Client: How can an antibody grip a lysine-rich loop full of polar groups while also covering the partly greasy strands beside it? That is the site on this Arm DNA-binding domain-containing protein from Bacteroidaceae.

The target sequence is: MKTNRSTFSILFYPNTSKIKKSGACPIVGRITVDGKNTTFSTGLEIMPDDWDNQTGTAKGQSKESVTINKQIEKLRNEISSHYNNMVQ

The starting antibody Fv, numbered sequentially along each chain, is: VH: EVQLVESGGGLVQPGGSLRLSCAASGFTLSDYLMSWVRQAPGKGLEWVSLIDFRGKTYYADSVKGRFIISRDNSKNTLYLQMNSLRAEDTAVYYCARVGDNYGMDVWGQGTTVTVSS VL: DIQLTQSPSFLSASVGDRVTITCRASQGILDDLAWYQQKPGKAPKLLIYGASNLESGVPSRFSGSGSGTEFKLTISSLQPEDFATYYCQQFFGQFPRTFGQGTRLEIK

In silico complex, binder last:
Amino acid sequence: MKTNRSTFSILFYPNTSKIKKSGACPIVGRITVDGKNTTFSTGLEIMPDDWDNQTGTAKGQSKESVTINKQIEKLRNEISSHYNNMVQ
Amino acid sequence: EVQLVESGGGLVQPGGSLRLSCAASGFTLSDYLMSWVRQAPGKGLEWVSLIDFRGKTYYADSVKGRFIISRDNSKNTLYLQMNSLRAEDTAVYYCARVGDNYGMDVWGQGTTVTVSS
Amino acid sequence: DIQLTQSPSFLSASVGDRVTITCRASQGILDDLAWYQQKPGKAPKLLIYGASNLESGVPSRFSGSGSGTEFKLTISSLQPEDFATYYCQQFFGQFPRTFGQGTRLEIK
């Protein structure tokens, strides 16, 4: 990684406009690079009441919440790795 | 036959109230996201409110705190209670069913609300 | 809030013409976009869902394309009954579900 000329961030949040009959919503990600954003599907879903908007993570210490948060962190690491390779 | 029929529109003074009804037939109302959409004279469509499968409600900022969406599953009917009405609330009000593909696939004919002195 | 901007706002065309209406979102919305047709004095009618899927009963001359931030509605051979106003609507993210400002299509 030779230079840090780009800005980069990732945000995760539930797509509450696509609430399902179960009450769950798909979790989407937004990548912002140099002020331009792209969105993607994570393949995960969560009940909106179980989401913490301030932290961008699932609430609590349930097995479901811990699993979702591990999977979100896995996605974050994979995407960050791809970005770091691109800026070389 | 799948149908939505709105009623309850009319002329009301500013600060007044109206309750709109939307009778659904040919489907069970609680199986779908249900929404109100309005259209001011000569203007475009504006999303107003939605009630989800479990009864959680959502509102446009322009109506939040004044309008209340609800449903009565035993009557298969959606309601919009409109309080503290303003001139800018003058519109045709449509109820709409949100399909499984999230498009609004069934619309009523609309009911007209006029807020005027 | 996600803003949708349609272009053009007004379009005049002849029967048989190919017509394209563009909807641009203020942020990426995947393919979470629908198109509606509204004739004067009537309720809107769903044409396209998921950016490109034709609703049942809609003539095959209508098609949708695009993803992310730019979407198009195309009428391949304009018919007299296609005189209407067309709206895009997004269903991405949190509420509200916003509509574009509309495109009024008039037949010459």

Consultant: Burying polar groups costs them their water, so they need new partners, while nonpolar surfaces need a close fit. None of these antibodies has been made or assayed; every structure and outcome is computed. Each step is compared with the reference, the best design so far.

Client: What does light-chain Gln27 to Glu do in CDR-L1?

Consultant: The calculation is indifferent, so the reference stays. A hydrogen bond to target Arg30 becomes a salt bridge, perhaps gaining only what it costs to strip water from the charges.

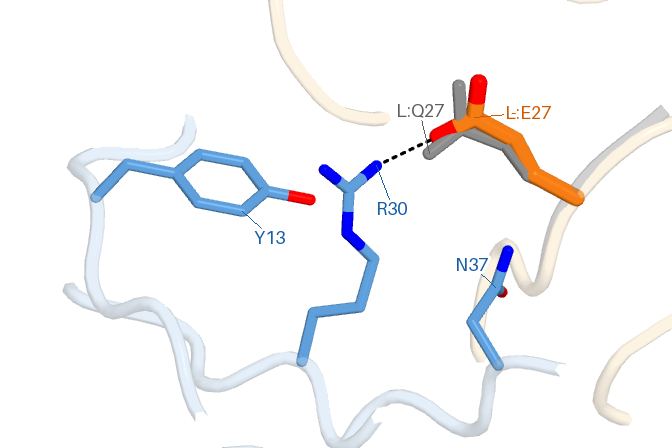
Light-chain Gln27 to Glu near target Tyr13, Arg30 and Asn37, with the old side chain gray, the new one orange and the target blue. Throughout, dashed lines are the polar contacts of just the one model drawn; the text counts only contacts that most of the models share.

Client: And light-chain Gln94 to Leu with Phe95 to Ser, in CDR-L3?

Consultant: The pair is predicted to weaken binding and is dropped. Gln94 brushes target Pro14, Thr16 and Ser17, while Phe95 rests against Ser17. Losing the ring may matter, but the mutant has no reliable placement and the two effects cannot be separated.

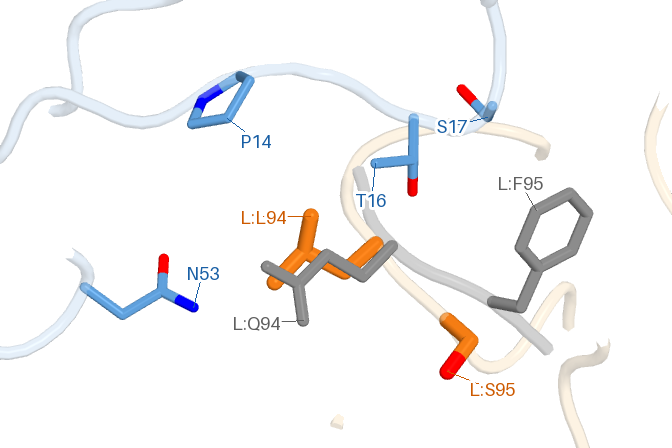
Light-chain Gln94 to Leu and Phe95 to Ser near target Pro14, Thr16 and Ser17.

Client: What about heavy-chain Asp31 to Met in CDR-H1, with light-chain Leu30 to Tyr in CDR-L1?

Consultant: The calculation disfavors them. Asp31 grazes target Lys21, and Leu30 lies against target Thr39 and Phe40. The new arrangement is uncertain; lost negative charge or crowding at the strand could be responsible.

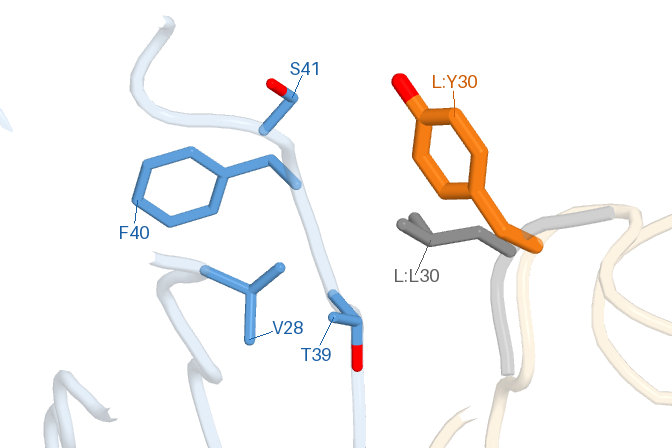
Light-chain Leu30 to Tyr near target Val28, Thr39, Phe40 and Ser41.

Client: Suppose heavy-chain Leu33 to Arg in CDR-H1 accompanies Tyr102 to Leu in CDR-H3.

Consultant: That is predicted to weaken binding greatly. Leu33 touches target Ile19, while Tyr102 leans on target Lys18 and hydrogen bonds to the backbone of both residues. No dependable complex emerges, but leucine lacks the hydroxyl and arginine brings charge to a greasy contact. Either could hurt.

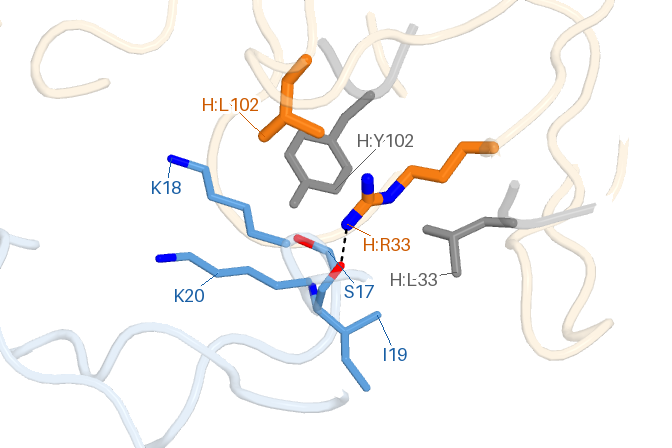
Heavy-chain Leu33 to Arg and Tyr102 to Leu near target Ser17, Lys18, Ile19 and Lys20.

Client: How do light-chain Gly93 to Asp and Phe95 to Trp fare in CDR-L3?

Consultant: They are disfavored by the calculation. The Gly93 backbone hydrogen bonds to target Asn15, Thr16 and Ser17, with Phe95 alongside Ser17. Both mutations add bulk at a close approach, though the unresolved mutant complex cannot show which matters.

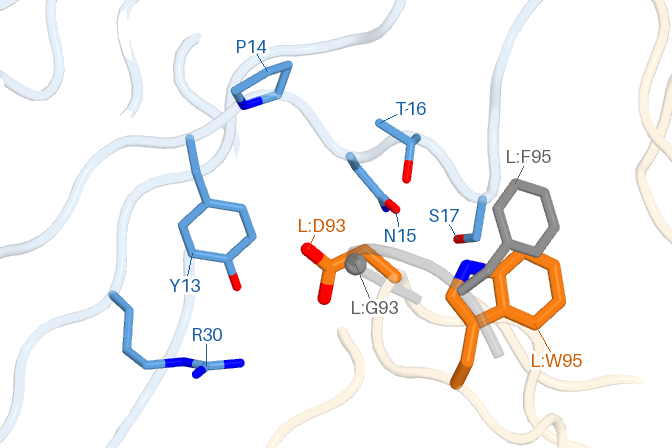
Light-chain Gly93 to Asp and Phe95 to Trp near target Asn15, Thr16 and Ser17.

Client: And heavy-chain Tyr58 to Arg, in CDR-H2?

Consultant: Predicted binding is essentially unchanged, and tyrosine stays. It skims target Ile19, whereas arginine skims target Thr16. Such glancing contacts probably contribute little.

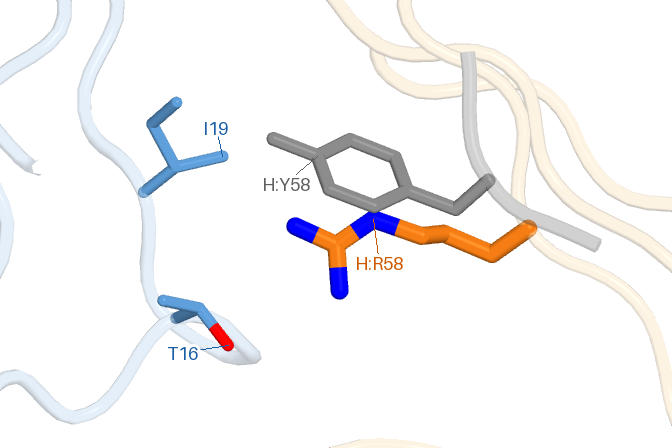
Heavy-chain Tyr58 to Arg near target Thr16 and Ile19.

Client: What happens with light-chain Gln27 to Asn?

Consultant: It is neither favored nor disfavored, so glutamine remains. The shorter amide hydrogen bonds to target Asn37 instead of Arg30. All three polar residues find a partner here, which may explain the tolerance.

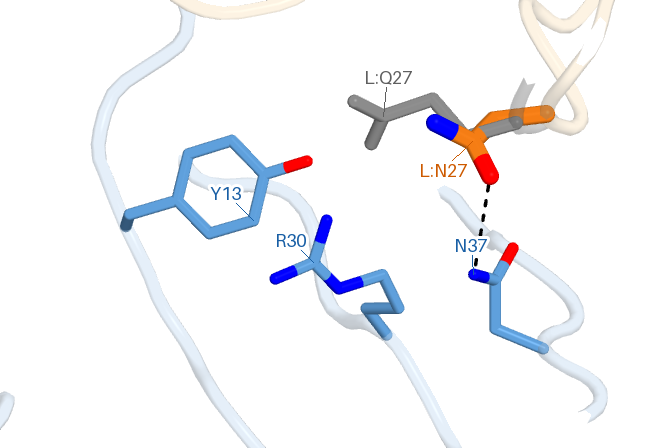
Light-chain Gln27 to Asn near target Tyr13, Arg30 and Asn37.

Client: What about light-chain Asp32 to His, in CDR-L1?

Consultant: The calculation strongly disfavors it. Aspartate hydrogen bonds to target Asn15 and nestles against target Lys18 in a salt bridge. Histidine's placement is uncertain, but without a negative charge it presumably cannot replace that pairing.

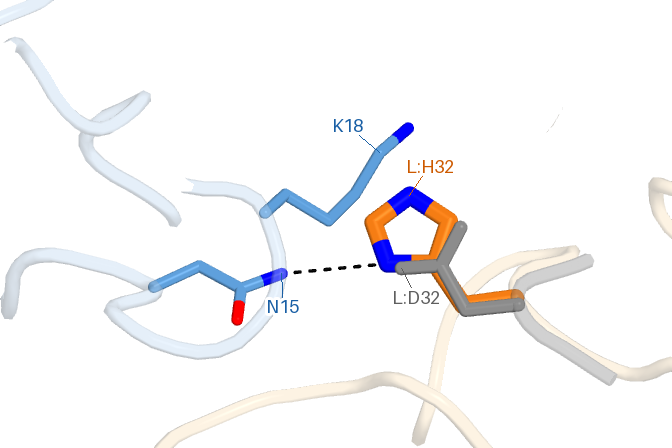
Light-chain Asp32 to His near target Asn15 and Lys18.

Client: And light-chain Arg97 to Trp, in CDR-L3?

Consultant: This step is predicted to strengthen binding and becomes the reference. Arginine hydrogen bonds to the backbone of target Ser17; tryptophan lays its ring against that residue, although heavy-chain Leu33 loses touch with target Ile19. Broader packing and less positive charge near the lysines may both help.

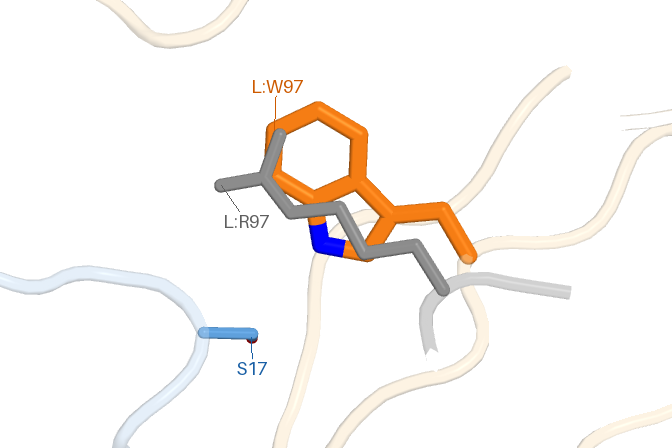
Light-chain Arg97 to Trp beside target Ser17.

Client: With Trp97 in place, what does light-chain Gly93 to Arg do?

Consultant: It is predicted to weaken binding sharply. Glycine's backbone bonds to the target loop from Asn15 to Ser17, and the arginine version finds no convincing fit. Since this mutation comes alone, it suggests that the close approach leaves little room for a side chain.

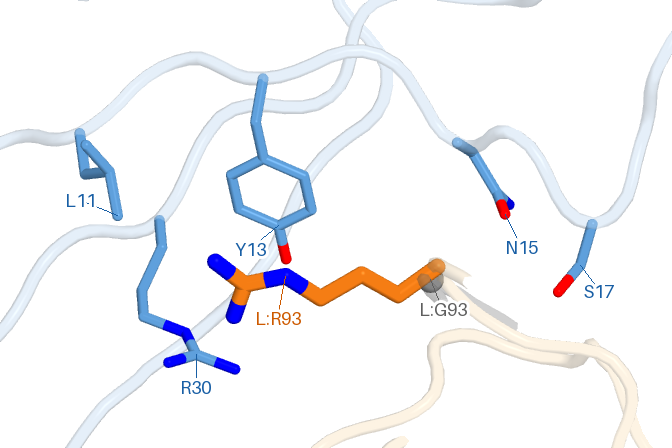
Light-chain Gly93 to Arg near target Tyr13, Asn15, Ser17 and Arg30.

Client: How about heavy-chain Asp52 to Ile, in CDR-H2?

Consultant: It is heavily disfavored by the calculation. In the reference, Asp52 only grazes target Ile19, and the mutant cannot be placed reliably. The contacts do not explain so large an effect.

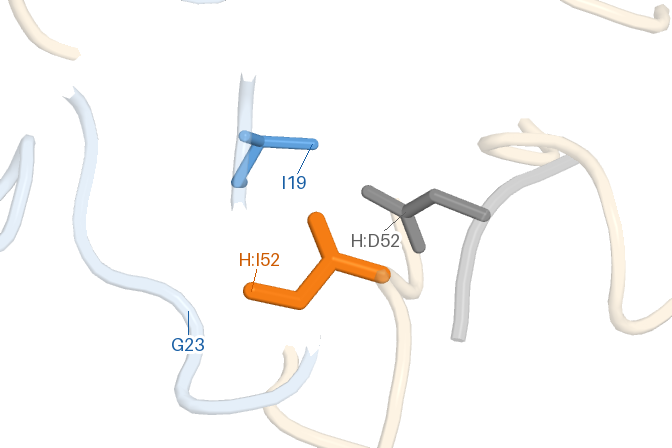
Heavy-chain Asp52 to Ile near target Ile19 and Gly23.

Client: And light-chain Phe92 to His, in CDR-L3?

Consultant: The calculation favors it, so His92 joins the reference. Phenylalanine touches target Asn15, Val28 and Thr39. Histidine keeps Val28, lies against target Tyr13 and hydrogen bonds to it, suggesting that a polar ring suits this mixed surface. Elsewhere, heavy-chain Arg54 gains contact with target Gly23, and light-chain Leu30 with Val28.

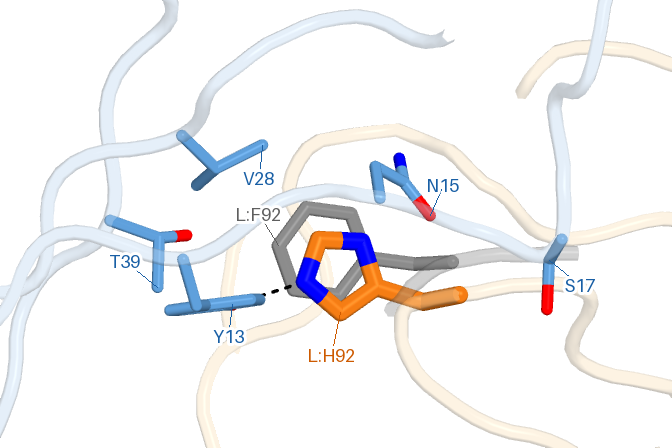
Light-chain Phe92 to His near target Tyr13, Asn15, Val28 and Thr39.

Client: What does light-chain Asp32 to Gly do?

Consultant: It is predicted to weaken binding severely. No trustworthy complex results, and glycine has no side chain to offer target Asn15 or Lys18. Both a larger and a smaller replacement lose out, pointing to the carboxylate itself.

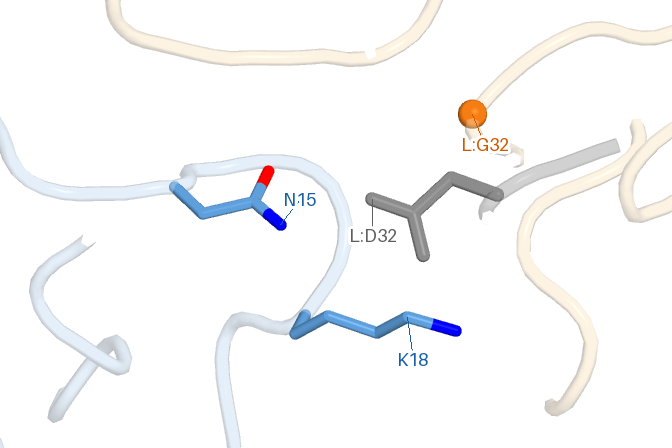
Light-chain Asp32 to Gly near target Asn15 and Lys18.

Client: Suppose heavy-chain Phe53 to Trp, in CDR-H2, comes with light-chain Gly93 to Thr.

Consultant: Together they are strongly disfavored. Phe53 lies along target Lys20 and Lys21, while the Gly93 backbone bonds to target Asn15 and Ser17; the new geometry is unclear. Threonine may crowd the loop, as suspected for other Gly93 replacements, so tryptophan cannot be judged separately.

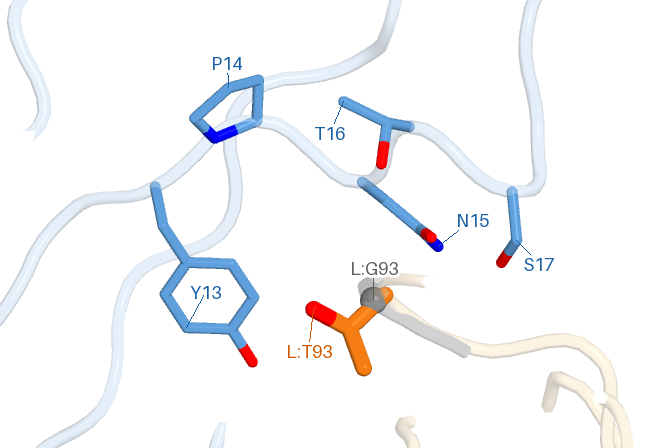
Light-chain Gly93 to Thr near target Asn15, Thr16 and Ser17.

Client: And heavy-chain Phe53 to Leu alone?

Consultant: The calculation disfavors it by a wide margin. Leucine retains target Lys21 but loses Lys20, and heavy-chain Arg54 loses its hydrogen bond to the target Ser22 backbone. Light-chain Gly93 gains one to target Thr16, apparently too little compensation. A flat ring probably covers the lysines' hydrocarbon stems better.

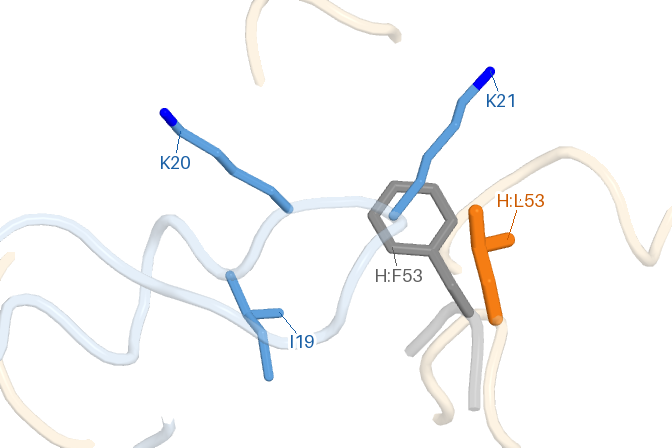
Heavy-chain Phe53 to Leu near target Ile19, Lys20 and Lys21.

Client: What about heavy-chain Phe53 to Tyr, with light-chain Phe91 to Ala in CDR-L3?

Consultant: This step is predicted to strengthen binding, and both mutations enter the reference. Tyrosine keeps target Lys20 and Lys21 and adds Ile19. Alanine gives up phenylalanine's packing against target Lys18, only brushing Asn15, Ser17 and Lys18. The wider ring contact may help, but neither mutation can take the credit alone.

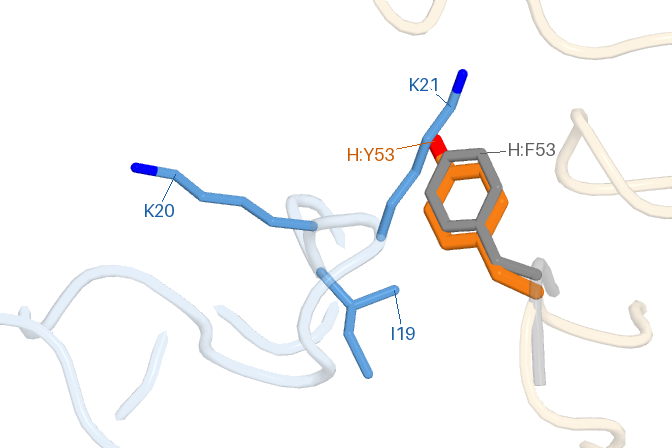
Heavy-chain Phe53 to Tyr near target Ile19, Lys20 and Lys21.

Client: And heavy-chain Tyr53 to Ala?

Consultant: That is predicted to weaken binding substantially. Alanine reaches only target Lys21, losing Ile19 and Lys20. Lys21 gains a hydrogen bond from the heavy-chain Asp31 backbone and a salt bridge with heavy-chain Asp100, yet these seem unable to replace the ring.

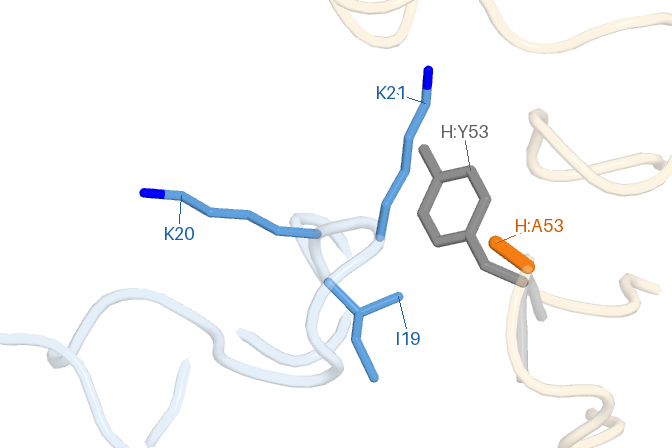
Heavy-chain Tyr53 to Ala near target Ile19, Lys20 and Lys21.

Client: Which design comes out best overall?

Consultant: The one carrying heavy-chain Phe53 to Tyr and light-chain Phe91 to Ala, Phe92 to His and Arg97 to Trp. It is predicted to bind far better than the start, with a confidently modelled interface.

Its sequence is: VH: EVQLVESGGGLVQPGGSLRLSCAASGFTLSDYLMSWVRQAPGKGLEWVSLIDYRGKTYYADSVKGRFIISRDNSKNTLYLQMNSLRAEDTAVYYCARVGDNYGMDVWGQGTTVTVSS VL: DIQLTQSPSFLSASVGDRVTITCRASQGILDDLAWYQQKPGKAPKLLIYGASNLESGVPSRFSGSGSGTEFKLTISSLQPEDFATYYCQQAHGQFPWTFGQGTRLEIK

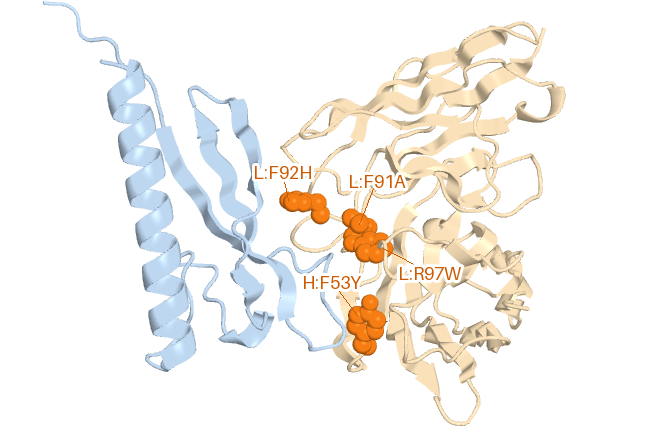
The whole final complex, with the target pale blue, the antibody pale orange and the side chains that differ from the start as orange spheres.

Client: What does this target want from a binder?

Consultant: The predictions favor holding its loop from Asn15 to Lys21 with hydrogen bonds and rings. On the light chain, that means a carboxylate at 32 for target Asn15 and Lys18, glycine at 93 for close backbone bonding, and tryptophan at 97 against target Ser17. At the strands, they favor a polar ring at light-chain 92 for target Tyr13 and Val28.

On the heavy chain, they favor phenylalanine or tyrosine at 53 along target Lys20 and Lys21, and keeping Asp52. Heavy-chain Leu33 and Tyr102 and light-chain Leu30 and Phe95 also line the modelled interface, though they change only in pairs. Light-chain 27 and heavy-chain 58 tolerate the polar alternatives tried.

The predictions argue against removing the light-chain Asp32 charge, adding a side chain at light-chain 93, or trading the ring at heavy-chain 53 for a smaller aliphatic group.